# Sequence changes in a minibinder against myoglobin

The target is myoglobin from the gray seal, Halichoerus grypus.

Target sequence: MGLSDGEWHLVLNVWGKVETDLAGHGQEVLIRLFKSHPETLEKFDKFKHLKSEDDMRRSEDLRKHGNTVLTALGGILKKKGHHEAELKPLAQSHATKHKIPIKYLEFISEAIIHVLHSKHPAEFGADAQAAMKKALELFRNDIAAKYKELGFHG

Starting binder: SRAERVAALVYEYNKERLMYLLQGEGSEEAREMAASLAEFRRDLIAYIEEEIEELGGGEEAEEIEAYKRELEALQ

Here is the predicted structure of the unmutated complex.
Amino acid sequence: MGLSDGEWHLVLNVWGKVETDLAGHGQEVLIRLFKSHPETLEKFDKFKHLKSEDDMRRSEDLRKHGNTVLTALGGILKKKGHHEAELKPLAQSHATKHKIPIKYLEFISEAIIHVLHSKHPAEFGADAQAAMKKALELFRNDIAAKYKELGFHG
Amino acid sequence: SRAERVAALVYEYNKERLMYLLQGEGSEEAREMAASLAEFRRDLIAYIEEEIEELGGGEEAEEIEAYKRELEALQ
Repeated sequence: MGLSDGEWHLVLNVWGKVETDLAGHGQEVLIRLFKSHPETLEKFDKFKHLKSEDDMRRSEDLRKHGNTVLTALGGILKKKGHHEAELKPLAQSHATKHKIPIKYLEFISEAIIHVLHSKHPAEFGADAQAAMKKALELFRNDIAAKYKELGFHG
Repeated sequence: SRAERVAALVYEYNKERLMYLLQGEGSEEAREMAASLAEFRRDLIAYIEEEIEELGGGEEAEEIEAYKRELEALQ
């Protein structure tokens, strides 16, 4: 079950706002993730020493990583969930033996929704929020299906 | 279409890249993921270059070229 053209428009419209400052949005998303779910911070050797939100905001490495994370997510969203079964062997030959739990993807989705609501209330009204939640669910469901296909239990 | 096939592959690449970025770093698993991702990027760029050559130009080739530039900018 995918998104309608109108729903994708709402998603990509708010993403346009994110792209005006990817590093700042990425920074806030990671801070929200790490504060809400401290166990996720422990997976990052270069960040796990950061004790406070202020320390996190001063970290250039964290800001750079947030930029990179949102760049990758933007690439996913702009493809609107495209999937091509006939090219699956090429993609599958490079699929990682993935280790990150689906729950962590839920955590970052929550962080993204929170940051967008906080920073862009005018553009991220109820319909845009519902559309973004749906887009992020589509992404998570696609990953979950891939895990099952590769024999992972997530 | 060729552009749709390329878009689907870039979508798959971005998924793998996001999973790597969320894995954390410093572990052997993360290093293995980084190596696999680098191979995927390289193979995908090569595939895209073949598709561009076969198209010879036009709007579809320009769309696919934009995907190639996206991949080349990622490291």

All structures and binding effects here come from computation, not from experiment.

## 1. M19E

The binder's Met19 rests against the target's Ile100, Ile143 and Tyr147. What happens with glutamate there?

The variant is predicted to bind about as well as the start, which stays the best design so far. Glu19 loses Ile100 but forms a salt bridge with myoglobin's Lys146 and a hydrogen bond with Tyr147. These polar gains may offset the lost hydrophobic contact.

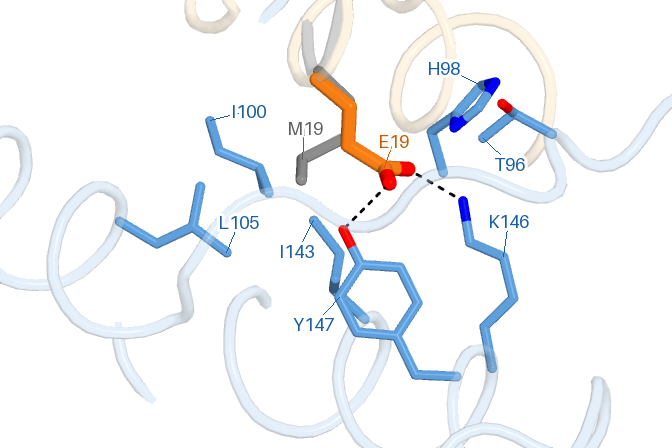
M19E, with the old side chain gray, the new one orange, and target residues including Ile100, Lys146 and Tyr147 blue. Each close-up shows one of several predicted models, with close polar atoms joined by dashes; the description keeps to bonds found in a majority of the models.

## 2. F40Q

Phe40, on the binder's second helix, lies against the target's Ala91 and His94. How does glutamine compare?

It is predicted to diminish binding, so Phe40 stays. Gln40 touches only His94, and a flexible amide probably covers that histidine less well than a flat ring does.

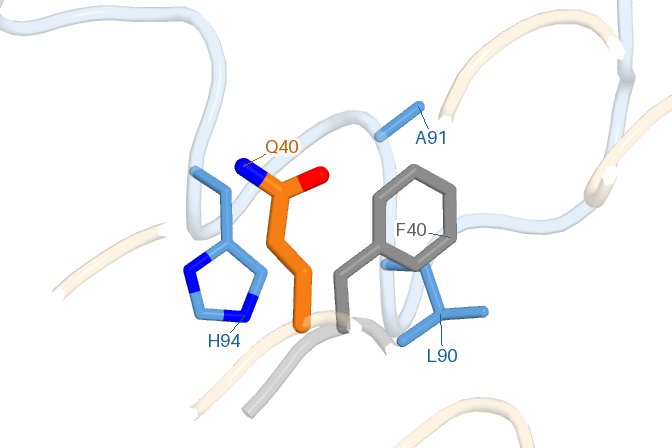
F40Q beside the target's Leu90, Ala91 and His94.

## 3. Q23M

The binder's Gln23, late in the first helix, only grazes myoglobin's Lys43, His98, Lys99 and Ile100. What does methionine do here?

The change is predicted to be neutral and is not kept. Met23 settles against Ile100 while the binder's Leu22 loses that contact, so one may simply replace the other.

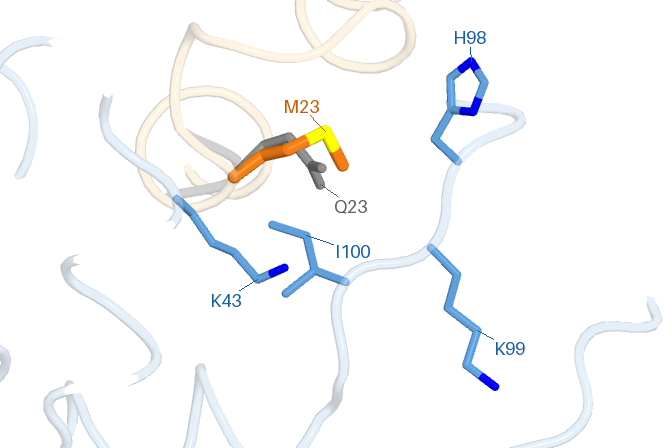
Q23M with the target's Lys43, His98, Lys99 and Ile100.

## 4. E25D

Glu25, in a binder loop, touches the target's Phe44 and Lys46. What follows from shortening it to aspartate?

The variant is predicted to bind slightly more tightly and becomes the best design so far. Asp25 keeps both contacts, hydrogen-bonds to the backbone of myoglobin's Asp45, and makes a backbone-to-backbone hydrogen bond with Lys43. The shorter side chain may let the loops approach each other, with repulsion from Asp45 perhaps limiting the gain.

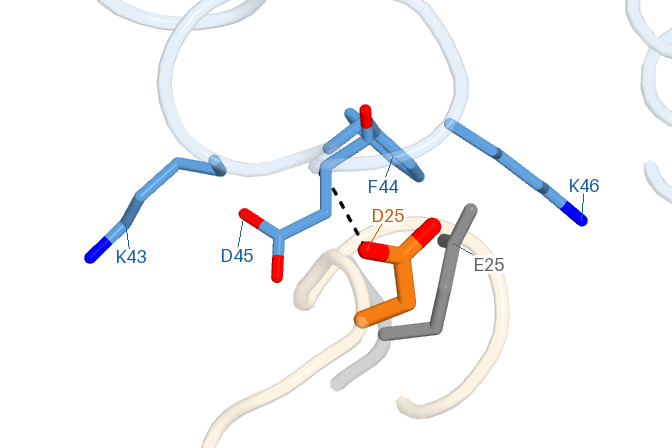
E25D alongside the target's Lys43, Phe44, Asp45 and Lys46.

## 5. I64L

Ile64, on the binder's third helix, has no lasting contact with myoglobin. Does a switch to leucine matter?

Binding is predicted to stay about the same, and Ile64 is retained. Leu64 makes no lasting contact either, which probably explains the result.

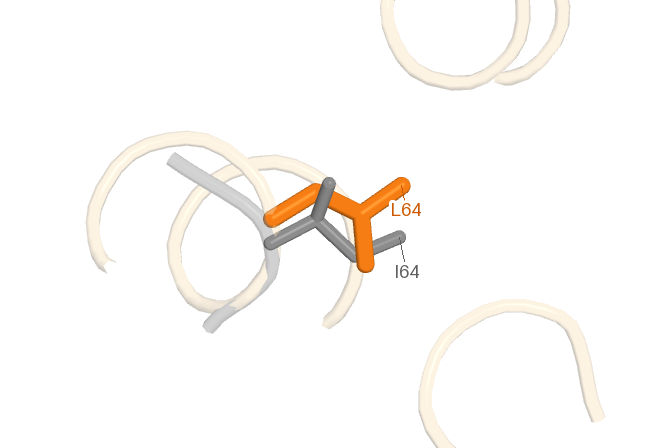
I64L, with no target residue near enough to draw.

## 6. A7S

The binder's Ala7, in the first helix, brushes the target's Lys79 and His82. What is the effect of adding a hydroxyl?

Serine is predicted to be neutral, so alanine remains. Ser7 only skims myoglobin's Lys79 and His83, and its hydroxyl apparently finds no partner.

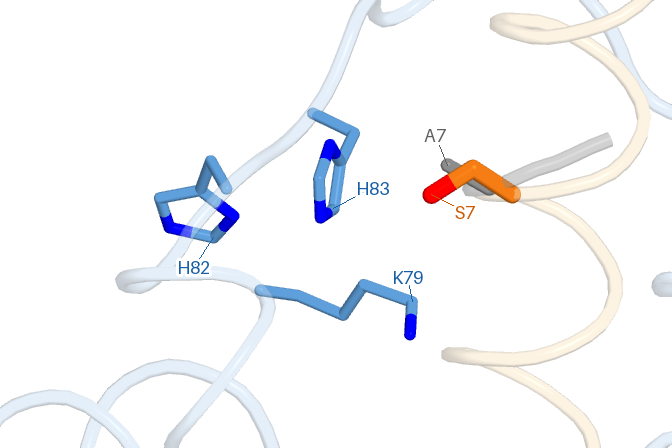
A7S near the target's Lys79, His82 and His83.

## 7. L18Y, D25H, Y67F and E70D

The binder's Leu18 nestles among myoglobin's Val69, Ala72, Leu73, Ile76 and Phe139, and its Asp25 holds the target loop from Lys43 to Lys46. Its Tyr67 touches the target's Lys79, with which its Glu70 forms a salt bridge. How do these four changes fare together?

The variant is predicted to bind worse and is dropped. Tyr18 and Phe67 keep their predecessors' neighbors, His25 holds the loop without touching Asp45, and Asp70 loses the salt bridge. That loss could be responsible, as could a bulkier, more polar residue in a hydrophobic patch, but the effects cannot be separated.

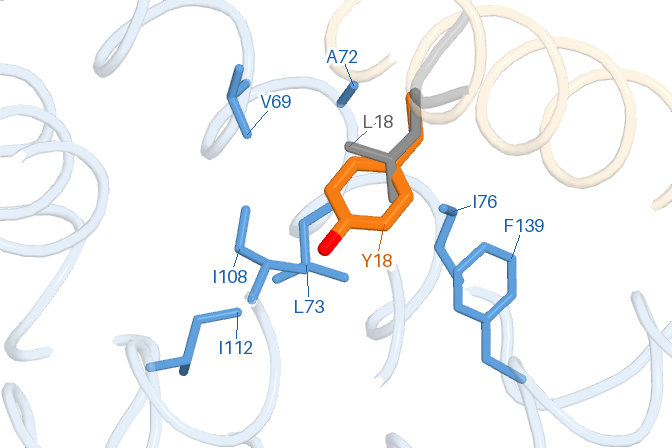
L18Y among target residues including Val69, Ala72, Leu73, Ile76 and Phe139.

## 8. Y11R

Tyr11, on the binder's first helix, contacts the target's Ile76, Lys79 and Gly81 and hydrogen-bonds to Asp142. What if it becomes arginine?

This change is predicted to boost binding and is carried forward with E25D. Arg11 still touches Ile76 and Lys79, but trades the Asp142 bond for hydrogen bonds to the backbone of Lys79 and Gly81. Arginine likely suits the site because its long stem preserves packing while its tip donates to backbone carbonyls.

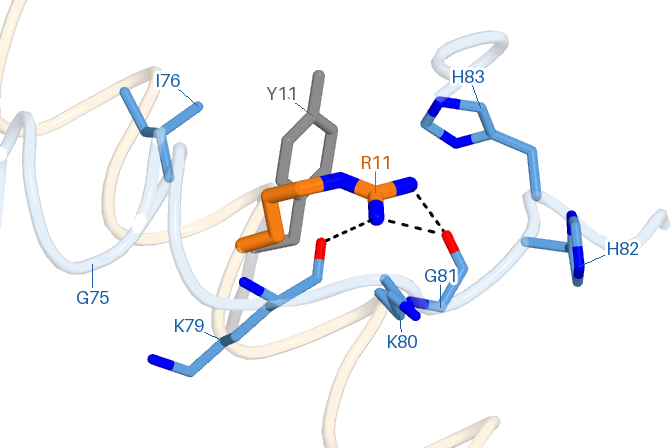
Y11R with target residues including Ile76, Lys79 and Gly81.

## 9. R5K, A7Q, R17H and Y67D

The binder's Arg5 touches myoglobin's Glu86 and Leu87, and its Arg17 grazes the target's Thr68, Thr71 and Ala72. The target's Lys79 meets the binder's Tyr67 and, faintly, Ala7. What comes of replacing all four?

The variant is predicted to bind much like the best design so far, and none of its changes is kept. Lys5 forms a salt bridge with Glu86, Asp67 forms one with Lys79, Gln7 reaches Lys79, and His17 stays marginal. Exposed salt bridges may add little because water competes for the charges.

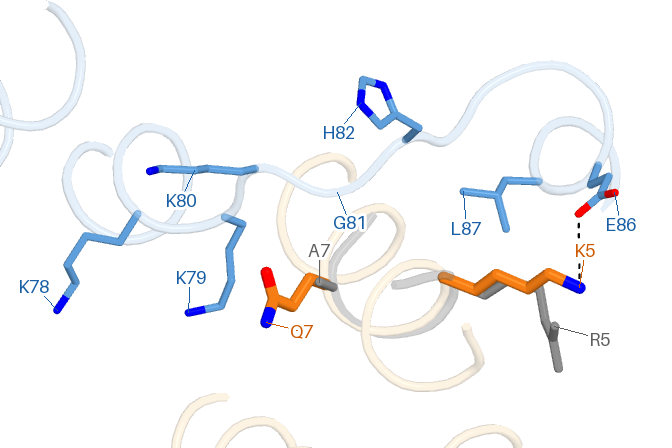
R5K and A7Q near target residues including Lys79, Glu86 and Leu87.

## 10. F40L

The binder's Phe40 still sits against the target's Ala91 and His94. How does leucine do in its place?

It is predicted to be deleterious and is set aside. Leu40 keeps His94 and exchanges Ala91 for myoglobin's Leu90. Taken with F40Q, this suggests that ring shape matters more here than hydrophobicity alone.

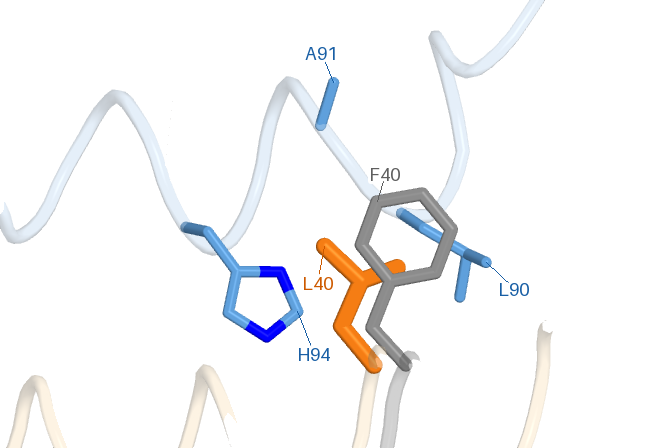
F40L next to the target's Leu90, Ala91 and His94.

## 11. L9A

Leu9, on the binder's first helix, leans on myoglobin's Leu87 and Leu90. What does trimming it to alanine do?

The variant is predicted to bind slightly more weakly, so Leu9 stays. Ala9 hardly reaches either leucine, and the lost hydrophobic contact probably accounts for the small cost.

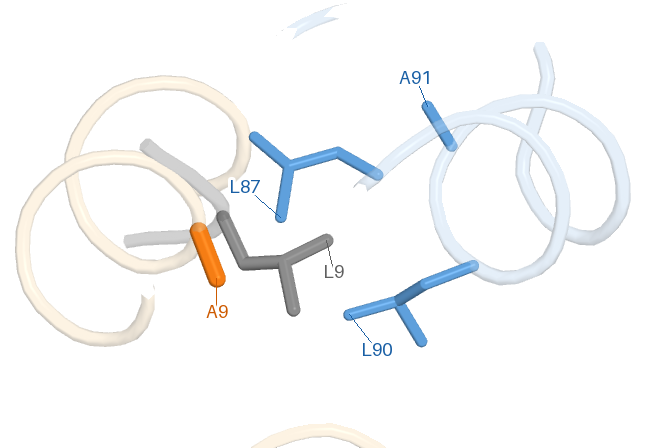
L9A with the target's Leu87, Leu90 and Ala91.

## 12. E12H

The binder's Glu12 touches the target's His83 and Ala91, hydrogen-bonding to the former. How does histidine fare at this first-helix position?

The variant is predicted to bind far worse and is discarded. His12 hydrogen-bonds to myoglobin's Glu84 and touches Leu87 and Ala91. Meanwhile the binder's Arg11 loses its hydrogen bonds to the target backbone, and its Lys15 loses a salt bridge with the target's Asp142. The ring may shift the helix enough to disturb these neighbors.

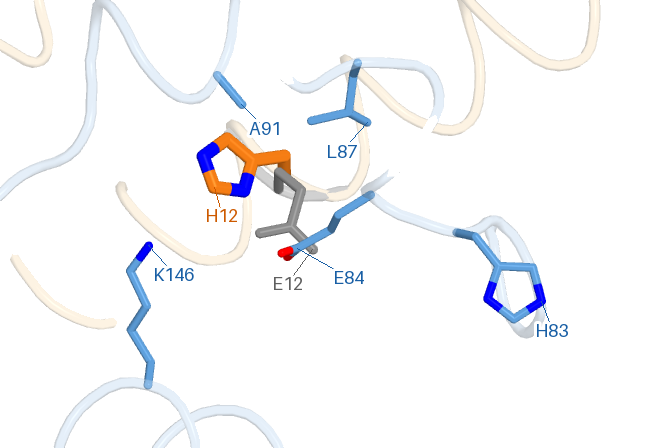
E12H amid the target's His83, Glu84, Leu87, Ala91 and Lys146.

## 13. F40H

What happens when histidine replaces the binder's Phe40 against the target's Ala91 and His94?

The change is predicted to be neutral, leaving Phe40 in place. His40 touches only His94, just as Gln40 did, so losing Ala91 does not by itself explain the earlier results. A flat aromatic ring against His94 is the likelier preference, and it fits all four residues compared here.

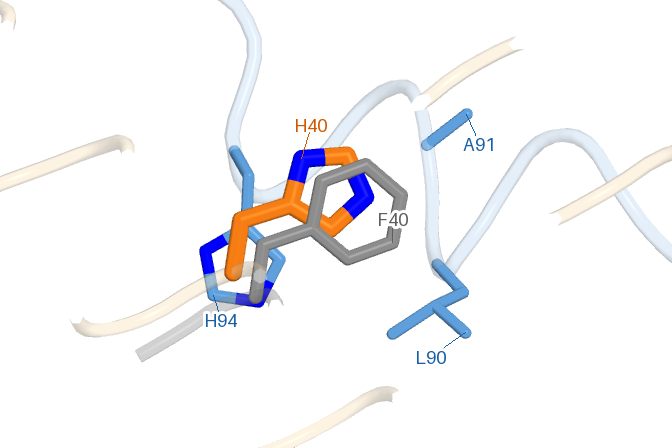
F40H beside the target's Leu90, Ala91 and His94.

## 14. K15Y, E16I, G24W and E70R

The binder's Lys15 touches myoglobin's Ile76 and Phe139 and pairs with Asp142. The binder's Glu16 hydrogen-bonds to the target's Thr96, its Gly24 skims the target's Lys43 and Phe44, and its Glu70 pairs with the target's Lys79. What is the combined effect of changing them?

The set is predicted to diminish binding greatly and is not kept. The binder no longer has a reliable modelled position, so its new contacts are unknown. Lost polar bonds, a crowded loop or repulsion between Arg70 and Lys79 could each contribute.

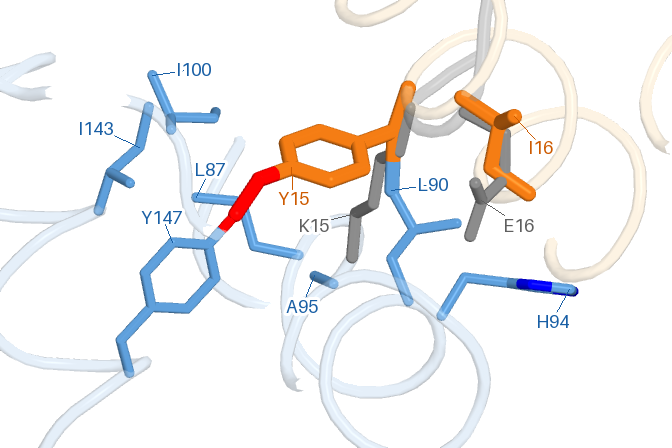
K15Y and E16I, with the old binder overlaid on the new pose, near target residues including Leu90, His94 and Ile143.

## 15. M19T

Met19, on the binder's first helix, now contacts the target's Ile100, Leu105 and Ile143. What does threonine do there?

The variant is predicted to bind far more weakly, and Met19 stays. Its placement on myoglobin is too uncertain for contacts to explain why. Since glutamate was tolerated, the site may need a longer side chain that does not branch next to the backbone.

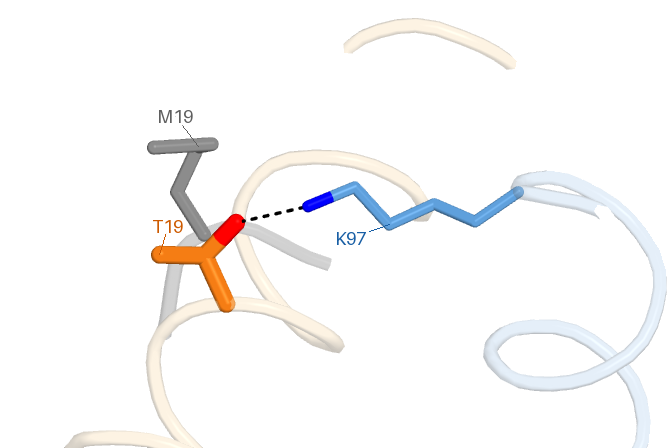
M19T, with the old binder overlaid on the new pose and the target's Lys97 drawn.

## 16. E4A, N14Y, K15M and Y47F

The binder's Glu4 has no lasting target contact, its Asn14 touches myoglobin's Gly75, and its Tyr47 touches myoglobin's Leu90. Its Lys15 lies against the target's Ile76 and Phe139 and pairs with Asp142. How does the design respond to these four changes?

Together they are predicted to be beneficial, and all are kept. Tyr14 spreads over the target's Ala72, Gly75 and Ile76, while Met15 meets Ile76, Asp142 and Ile143. The binder's Arg11 takes over the salt bridge with Asp142. Phe47 stays on Leu90, and Ala4 just grazes myoglobin's His82. Broader hydrophobic coverage is a plausible reason, though no single change can be credited.

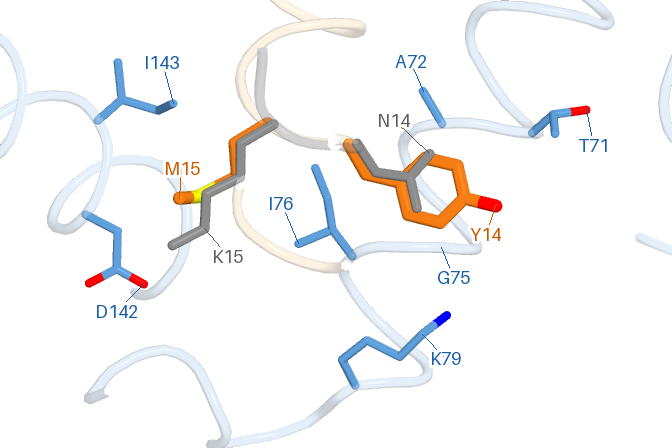
K15M and N14Y with target residues including Ala72, Gly75, Ile76, Asp142 and Ile143.

## What myoglobin wants from a binder

The best design overall carries E4A, Y11R, N14Y, K15M, E25D and Y47F. It is predicted to bind far more tightly than the start, with a confidently modelled interface.

Final binder: SRAARVAALVREYYMERLMYLLQGDGSEEAREMAASLAEFRRDLIAFIEEEIEELGGGEEAEEIEAYKRELEALQ

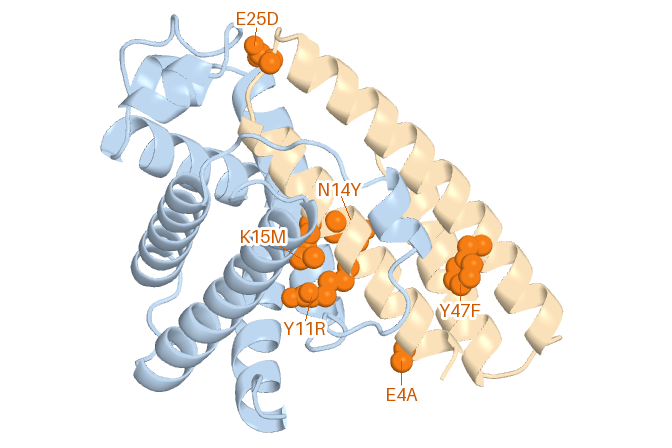
The final complex, with myoglobin pale blue, the binder pale orange and side chains that differ from the start as orange spheres.

The predictions favor a first helix that lays hydrophobic side chains along the target. The binder's Leu9 meets myoglobin's Leu90, its Leu18 meets myoglobin's Ile76 and Phe139, and its long Met19 reaches myoglobin's Ile100 and Ile143. The binder's Tyr14 and Met15 extend this surface, though they were tested only within a group.

Around that core, the favored binder residues are arginine at 11 for bonding to the target backbone, glutamate at 12, an aromatic ring at 40 and, by a slight margin, aspartate at 25. The binder's Glu70 pairs with the target's Lys79, but its contribution was never isolated.

The predictions argue most strongly against histidine at 12 and threonine at 19, plainly against glutamine or leucine at 40, and mildly against alanine at 9. The changes tried at binder positions 7, 23 and 64, at or beyond the edge of the interface, offer no predicted gain.